The target was a dirigent protein from Gossypium.

Target sequence: MRGTLMLTWILIICLSQVAVQSQYYSKTRPYHPRPVKVTNLHFFMHETAGITAVQVAQANITSNDNNSSVPFASLVAFNDPLRTGTEPDSKVIGNVQGIALLSRMNASSTQYIDFGFNTGRFNGSSISVFSRGEPGLAVAGGRGKFMMATGVALFNPIIINATNVIMEFNITVVHY

Starting minibinder sequence: MSRAEKWLEIAREYYTKAAKSPKMKEIVDREVAAAEEFFKTEKNPFNRDMYVLLLRRILATLVQKDAQQ

Structure prediction before any mutation:
């Protein structure tokens, strides 16, 4: 019981320490800067209106200050494939998940856009951007290899026809 | 003719034809006319393009619902 009791006591103490460490709602430590990278992404978002991008809600109100046909507070949801080119058979590299809200009568829209990648070195990573209806979209963050990312996304719409539009994206991402 | 004006004309032609009911055709005409009115005061090309982009998403949704009747 001599060495066995001592070993038992040590084991109990060790297990207690493990349990204490696993029960927390927060832990804080100093941030140590890491080298940052700049990645430039270039890809094309392929949209088919009414299929991959649809209006899902609008306000049930009539504005007294205008009879505008574009209803304030309309909500559009979209999930468009991301491709390496403008051709319909270009390689798929991911998808976007996004929403657009018509939030001001004289501003375009508030948009949240998440670019998720499913191939290459960024497979499983994503980038989130926000827009106030300005030409440059702010990189608000990311996941995976883009965790804590910042930067800017620029886009250029390319008209194919009434239902098919392609959005060319150039994203500059600052990340670890 | 600006890019947004070309987009709008393409959308008018397509969605007027795709709309099945007279009521839906009237809605398409109204929405295009509203966009033309918006262009009289909005000169920023980005804002014009974004208006038409969002409009076509809305029109496509409405015309599809009309066709499902």
């Amino acid at each position: 019981m001599r060495g066995t009791l001592m070993l038992t006591w040590i084991l109990i103490i060790c297990l207690s320490q493990v349990a204490v460490q696993s029960q927390y709602y927060s832990k804080t430590r100093p941030y140590h800067p890491r080298p940052v990278k700049v990645t430039n992404l270039h890809f094309f978002m392929h949209e088919t209106a009414g299929i991959t991008a649809v209006q899902v809600a609008q306000a049930n109100i009539t504005s007294n200050d205008n009879n505008s046909s574009v209803p304030f507070a309309s909500l559009v949801a979209f999930n468009d494939p991301l491709r390496t080119g403008t051709e319909p058979d270009s390689k798929v590299i991911g998808n976007v998940q996004g929403i657009a809200l018509l939030s001001r009568m004289n501003a375009s829209s508030t948009q949240y856009i998440d670019f998720g990648f499913n191939t290459g070195r960024f497979n499983g990573s994503s980038i989130s951007v926000f827009s106030r209806g300005e030409p440059g979209l702010a990189v608000a963050g990311g996941r995976g290899k883009f965790m804590m990312a910042t930067g800017v996304a620029l886009f250029n719409p390319i008209i194919i026809n009434a239902t098919n539009v392609i959005m060319e994206f150039n994203i500059t991402v600052v990340h670890y | 003719m600006s890019r947004a004006e070309k987009w709008l004309e393409i959308a008018r032609e397509y969605y007027t034809k795709a709309a099945k009911s007279p009521k839906m055709k009237e809605i398409v005409d109204r929405e295009v006319a509203a966009a033309e009115e918006f262009f009289k005061t909005e000169k920023n090309p980005f804002n014009r393009d974004m208006y038409v982009l969002l409009l076509r998403r809305i029109l496509a949704t409405l015309v599809q619902k009309d066709a499902q009747q």

Every structure and outcome here reflects how a predictive model saw the interface, and none was measured at the bench.

The first mutant combined Tyr15Thr in helix 1 with Asp49Met and Ala60Asn in helix 3, and predicted affinity fell sharply. Met49 gained packing against target Pro157, and Asn60 stayed on target Ala49. However, the shorter Thr15 lost the tyrosine's hydrogen bond to the backbone of target Ala162, and binder Gln64 lost its bond to target Gly50. The starting design remained the parent, to be replaced only by a mutant that outperformed it.

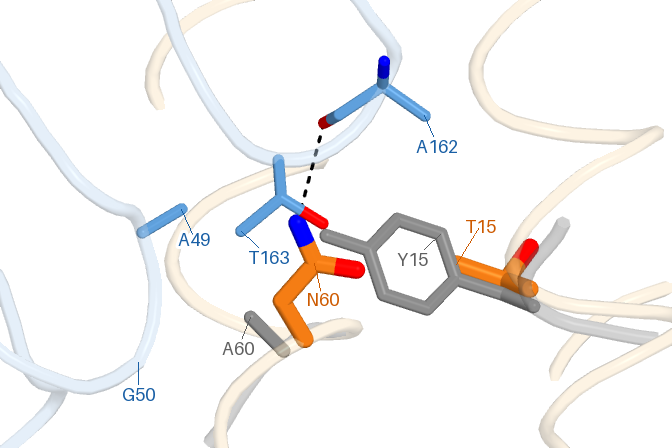
Ala60Asn and Tyr15Thr, with old side chains in gray and new ones in orange, beside target Ala49, Gly50, Ala162 and Thr163 in blue. Each close-up shows one of several predicted models, with close polar atoms joined by dashes; the description keeps to bonds found in a majority of the models.

Trp7Phe in helix 1 with Arg56Phe in helix 3 underperformed in silico. Arg56 had formed a salt bridge with target Glu47 and hydrogen bonds to the target backbone at Ala162 and Thr163, none of which a phenyl ring can supply. Phe56 only grazed the surface, while position 7 shifted from target Pro157 and Ile159 to Ile160.

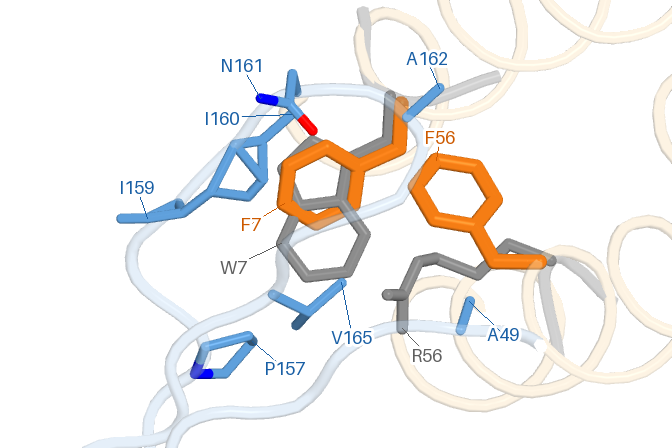
Arg56Phe and Trp7Phe near target Pro157, Ile159, Ile160, Ala162 and Val165.

Arg3Lys in helix 1 with Arg57Gly in helix 3 was expected to hurt badly. The mutant could not be placed reliably on the target. In the parent, Arg3 had hydrogen-bonded to target Asn156, and Arg57 had paired with target Glu47 while lying against Ala53, Val76 and Phe78. Glycine offers neither charge nor bulk, a plausible cause, though it was not tested alone.

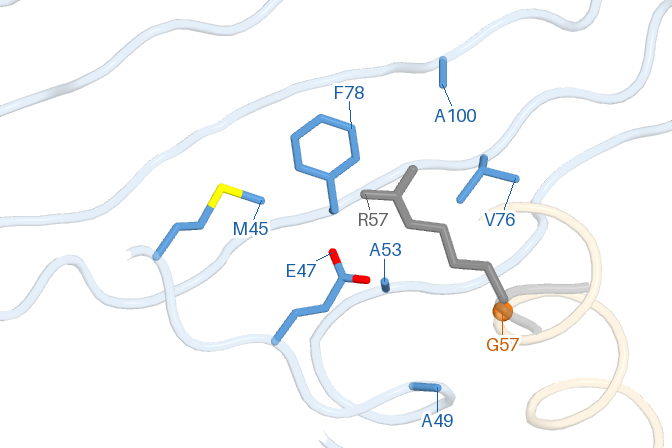
Arg57Gly among target Glu47, Ala53, Val76 and Phe78.

With Trp7His and, in helix 2, Glu31Asn, predicted affinity fell. His7 kept target Ile159 but lost Pro157, and Asn31 kept target Ser69 but lost the hydrogen bond to the Val70 backbone. Both smaller side chains may have lacked reach.

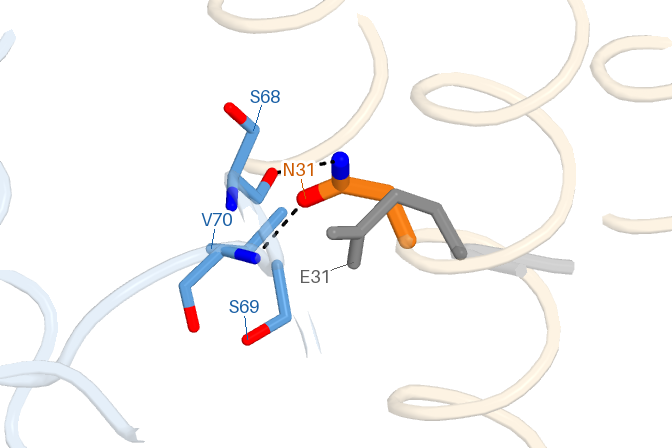
Glu31Asn beside target Ser68, Ser69 and Val70.

Arg30Gln in helix 2, with Tyr51Asn and Leu54Glu in helix 3, left predicted affinity about level, and the parent was kept. Gln30 gave up a hydrogen bond to target Ser69, while Asn51 made one in place of the tyrosine's packing on target Val70. Glu54 still lay against target Leu102 and added a bond to Ser109, so gains and losses may have cancelled.

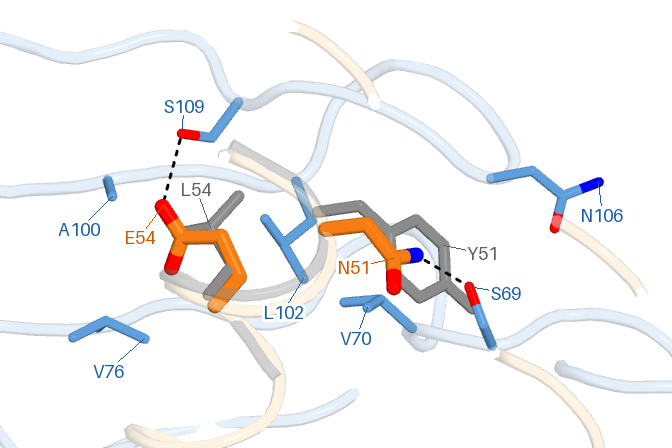
Leu54Glu and Tyr51Asn with target Ser69, Val70, Leu102 and Ser109.

Tyr14Arg in helix 1 with Leu53Arg in helix 3 underperformed severely in silico, yielding no dependable model of the complex. Tyr14 had rested on target Ala162 and Thr163, and Leu53 on the target strand bearing Val165 and Met167. Burying a charge against that nonpolar patch would probably be costly.

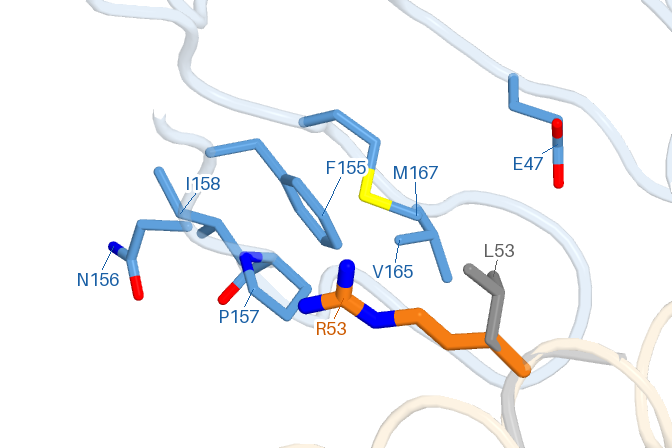
Leu53Arg, overlaid on the parent's pose, near target Phe155, Val165 and Met167.

Asp49Phe, Met50Asp and Leu62Arg, all in helix 3, raised predicted affinity. Phe49 covered target Pro157, which the aspartate had hardly reached. Asp50 traded methionine's contact with target Phe155 for packing on Ser108 and Ser109 and hydrogen bonds to Ser109 and Gln111. Arg62 bonded to target Gln55 and Gln58, where leucine had found no stable partner. Each side chain seemed to suit its surroundings, though their contributions could not be separated, and all three passed into the new parent.

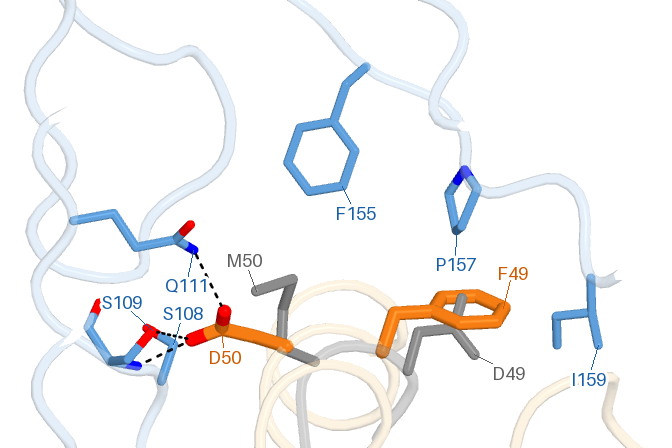
Met50Asp and Asp49Phe with target Ser108, Ser109, Gln111, Phe155 and Pro157.

Arg3Ile, Tyr15Leu and Arg57Phe together were expected to hurt greatly. No trustworthy bound arrangement emerged, leaving only the old contacts as a guide. The original side chains had made polar links to target Asn156, Ala162 and Glu47, respectively, which hydrocarbon replacements could not reproduce.

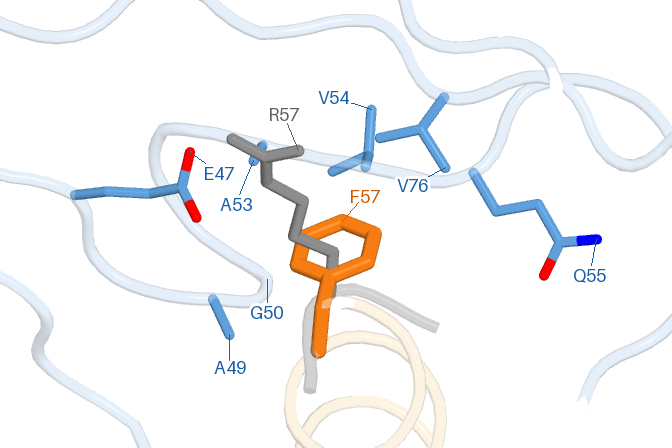
Arg57Phe near target Glu47, Ala53 and Val76.

The mutant carrying Trp7Phe and Leu53Phe outperformed the parent in silico and replaced it. Phe53 kept target Val165 and Met167 while exchanging Phe155 for Glu47, and Phe7 kept target Ile159 while exchanging Ala162 for Val165. Binder Arg56 also regained its bond to the backbone of target Ala162. The rings may have filled the space around target Val165 more snugly, and the result suggested that Arg56Phe had been the liability in the earlier pairing with Trp7Phe.

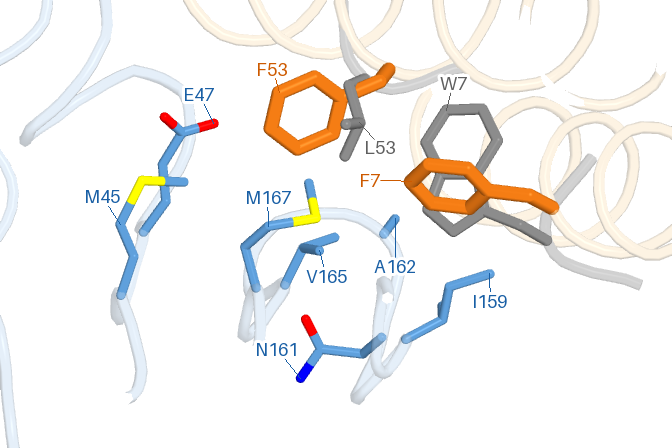
Trp7Phe and Leu53Phe around target Glu47, Ile159, Val165 and Met167.

With Ala11Lys and Tyr14Asn in helix 1, plus Phe53Met, predicted affinity dropped steeply. Lys11 gained a hydrogen bond to the backbone of target Ala162, but Asn14 lost target Thr163, and Met53 held only target Val165. The new bond apparently could not repay the lost aromatic packing.

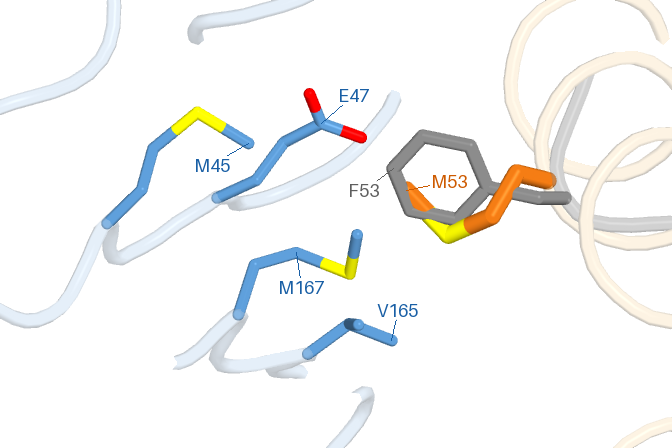
Phe53Met beside target Met45, Glu47, Val165 and Met167.

Ile10Asn in helix 1 with Ile58Gln in helix 3 underperformed by a wide margin in silico. Asn10 replaced packing on target Asn161 and Ala162 with a bond to the Ala162 backbone, and Gln58 kept target Gln55 while moving from Ser74 to Pro71. Binder Phe7 also slid off target Ile159 and Val165 onto Ile160 and Asn161, suggesting that helix 1 sat less well.

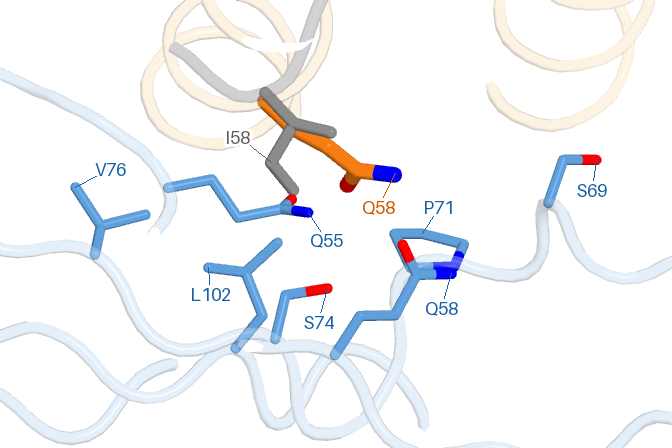
Ile58Gln among target Gln55, Pro71 and Ser74.

Phe53Tyr with Arg56Phe was expected to hurt considerably. Tyr53 preserved the ring's packing and added a hydrogen bond to target Glu47. Phe56, though, merely leaned on target Ala162, without arginine's salt bridge or backbone bonds, which made it the likelier source of the damage.

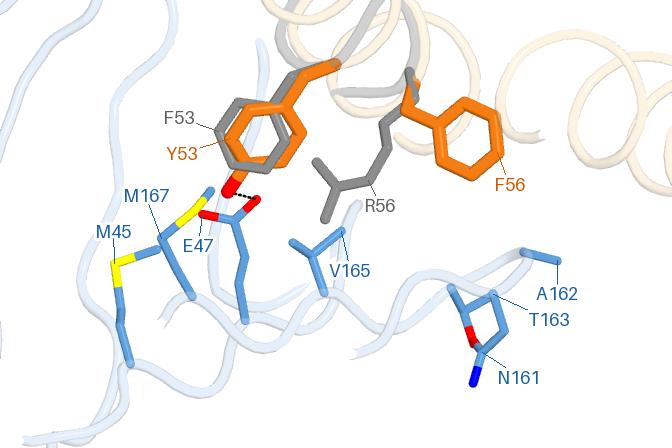
Arg56Phe and Phe53Tyr with target Glu47, Ala162, Thr163, Val165 and Met167.

Ile27His and Glu31Gln in helix 2, together with Ala60Tyr, lowered predicted affinity sharply. His27 only brushed target Asn66, and Gln31 loosened the packing on target Ser69 and Pro71. Tyr60 spread from target Ala49 to Gly50 and Thr163, while binder Phe7 again left target Ile159 and Val165. A bulky ring in alanine's place may have nudged the binder out of register.

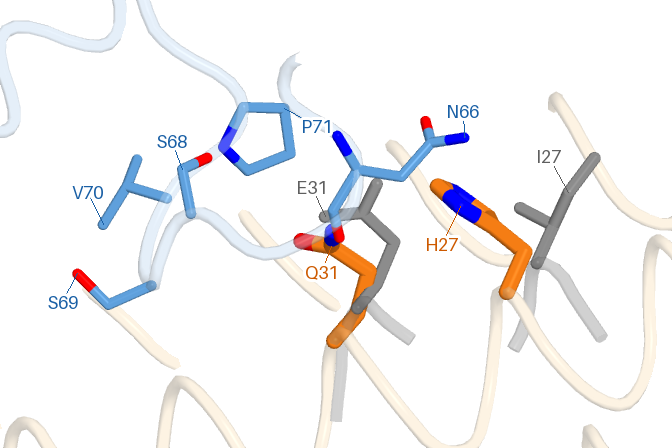
Glu31Gln and Ile27His along target Asn66, Ser68, Ser69, Val70 and Pro71.

Phe46Lys and Thr61Tyr, toward opposite ends of helix 3, underperformed in silico. Lys46 kept target Pro135 and bonded to the Gly133 backbone, but lost Phe155. Tyr61 lay on target Val54, giving up threonine's hydrogen bond to the Gln55 backbone. New bonds from binder Glu31 to target Ser69 apparently did not compensate.

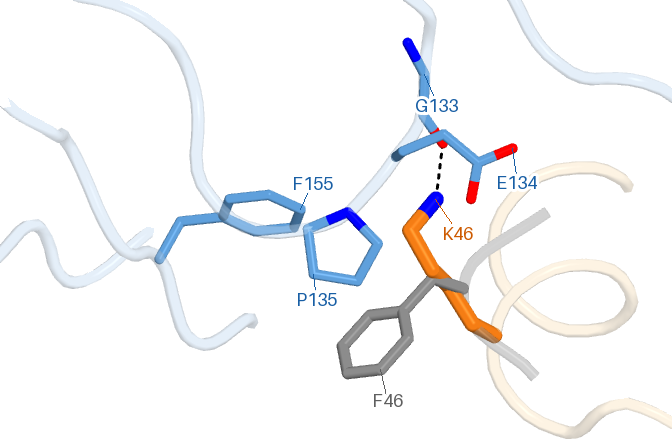
Phe46Lys beside target Gly133, Glu134, Pro135 and Phe155.

With Asn47Asp, Phe49Asp and Arg62Leu in helix 3, predicted affinity fell a long way. Position 47 stayed marginal, but Asp49 surrendered the ring's packing on target Pro157 and Ile159, and Leu62 lost the hydrogen bond to target Gln58. These two reversions suggested that Phe49, Arg62 or both had contributed to the earlier gain.

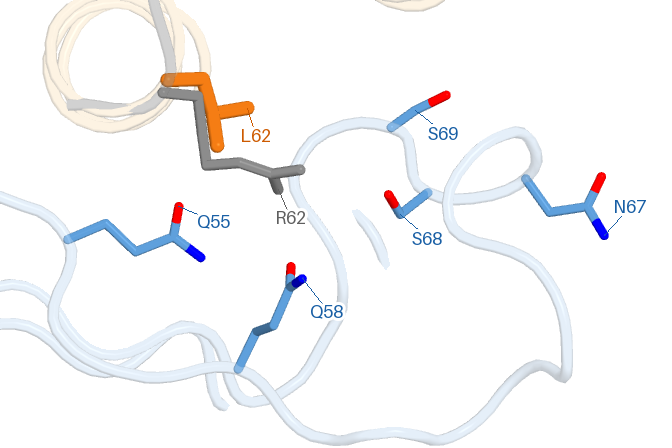
Arg62Leu near target Gln55 and Gln58.

Glu31Ala with Arg62Val was expected to hurt substantially. Ala31 largely withdrew from target Ser69 and Pro71, Val62 could not bond to target Gln58, and binder Arg30 lost its bond to target Ser68. This again pointed to long polar side chains at these positions, without isolating either.

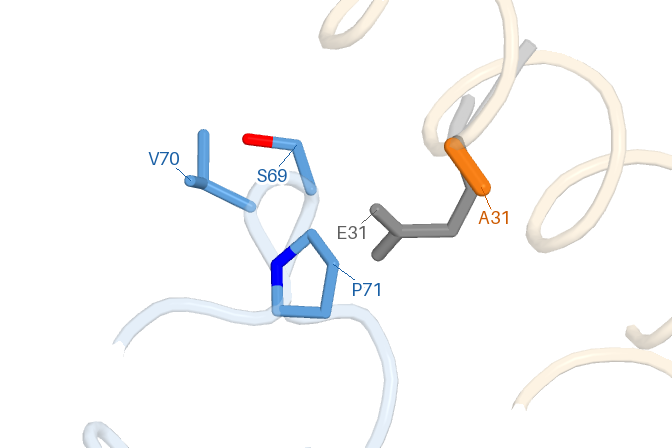
Glu31Ala beside target Ser69, Val70 and Pro71.

Phe7Ile, with Asn47Tyr and Gln64Asp in helix 3, underperformed in silico. Tyr47 reached target Arg104 and hydrogen-bonded to Glu134, but Ile7 lost target Val165 and Asp64 scarcely met target Gly50. Binder Phe49 also traded target Ile159 for Met167. The disturbed packing may have outweighed the added contacts.

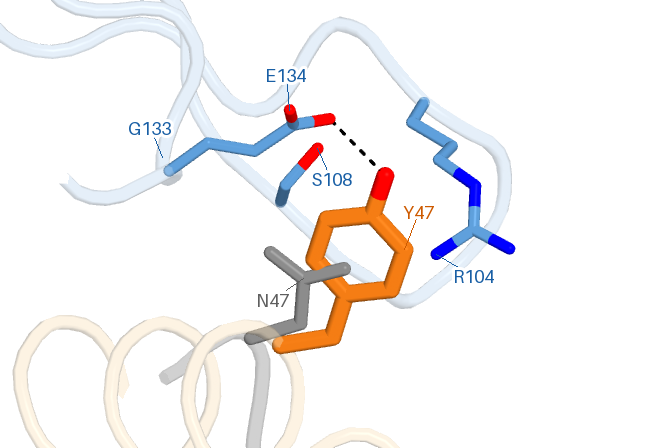
Asn47Tyr among target Arg104, Ser108, Gly133 and Glu134.

With Ile10Met and Leu54Asn, predicted affinity rose, and both mutations were kept. The flexible Met10 retained target Asn161 and reached Ile159 in place of Ala162, while binder Phe49 added target Met167. Asn54 stayed on target Leu102 but left Ser109. Better nonpolar packing may have helped, but the contacts explained the gain only partly, since hydrogen bonds from binder Arg3 to target Asn156 and from binder Arg30 to target Ser68 disappeared.

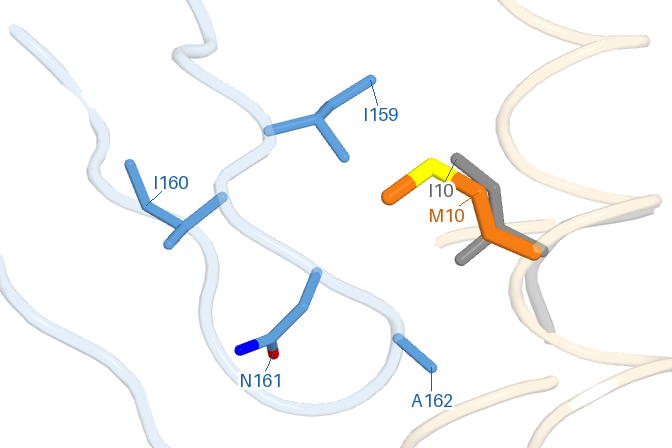
Ile10Met beside target Ile159, Ile160, Asn161 and Ala162.

That mutant was the best design overall and far outperformed the start in silico, with a confidently predicted interface. It carried Trp7Phe, Ile10Met, Asp49Phe, Met50Asp, Leu53Phe, Leu54Asn and Leu62Arg.

Final sequence: MSRAEKFLEMAREYYTKAAKSPKMKEIVDREVAAAEEFFKTEKNPFNRFDYVFNLRRILATRVQKDAQQ

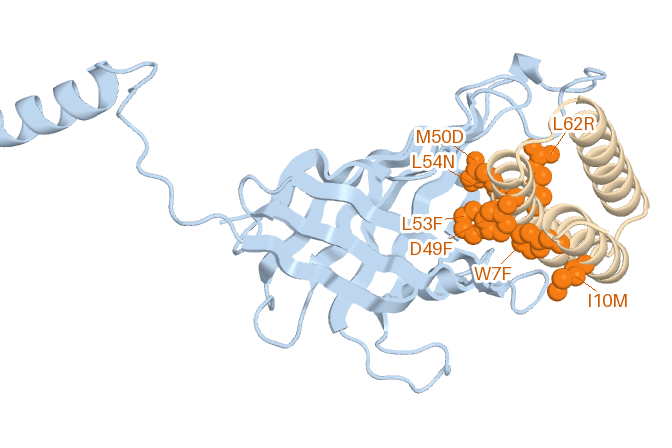
The final complex, with the target in pale blue, the binder in pale orange and the side chains that differ from the start as orange spheres.

Because mutations always came in groups, the preferences at single positions remained inferences. The predictions favored an interface carried by binder helix 3, with Arg56 and Arg57 both paired to target Glu47. Beside them, they favored phenylalanines at binder positions 7, 49 and 53 and methionine at 10, together covering the target's nonpolar Pro157, Ile159, Val165 and Met167. Binder Tyr14 and Tyr15 lay along the target loop at Ala162 and Thr163, and binder Phe46 on target Pro135.

Where the target was polar, the predictions favored hydrogen-bonding partners: binder Asp50 for target Ser109, Thr61 for the backbone of target Gln55, and Arg62 for target Gln55 and Gln58. Binder position 54 tolerated polar residues. The predictions disfavored mutants that replaced the binder's arginines at 56, 57 or 62, removed its rings at 14, 15, 46, 49 or 53, changed Glu31, made positions 10 and 58 polar, or enlarged Ala60, even when new contacts formed elsewhere.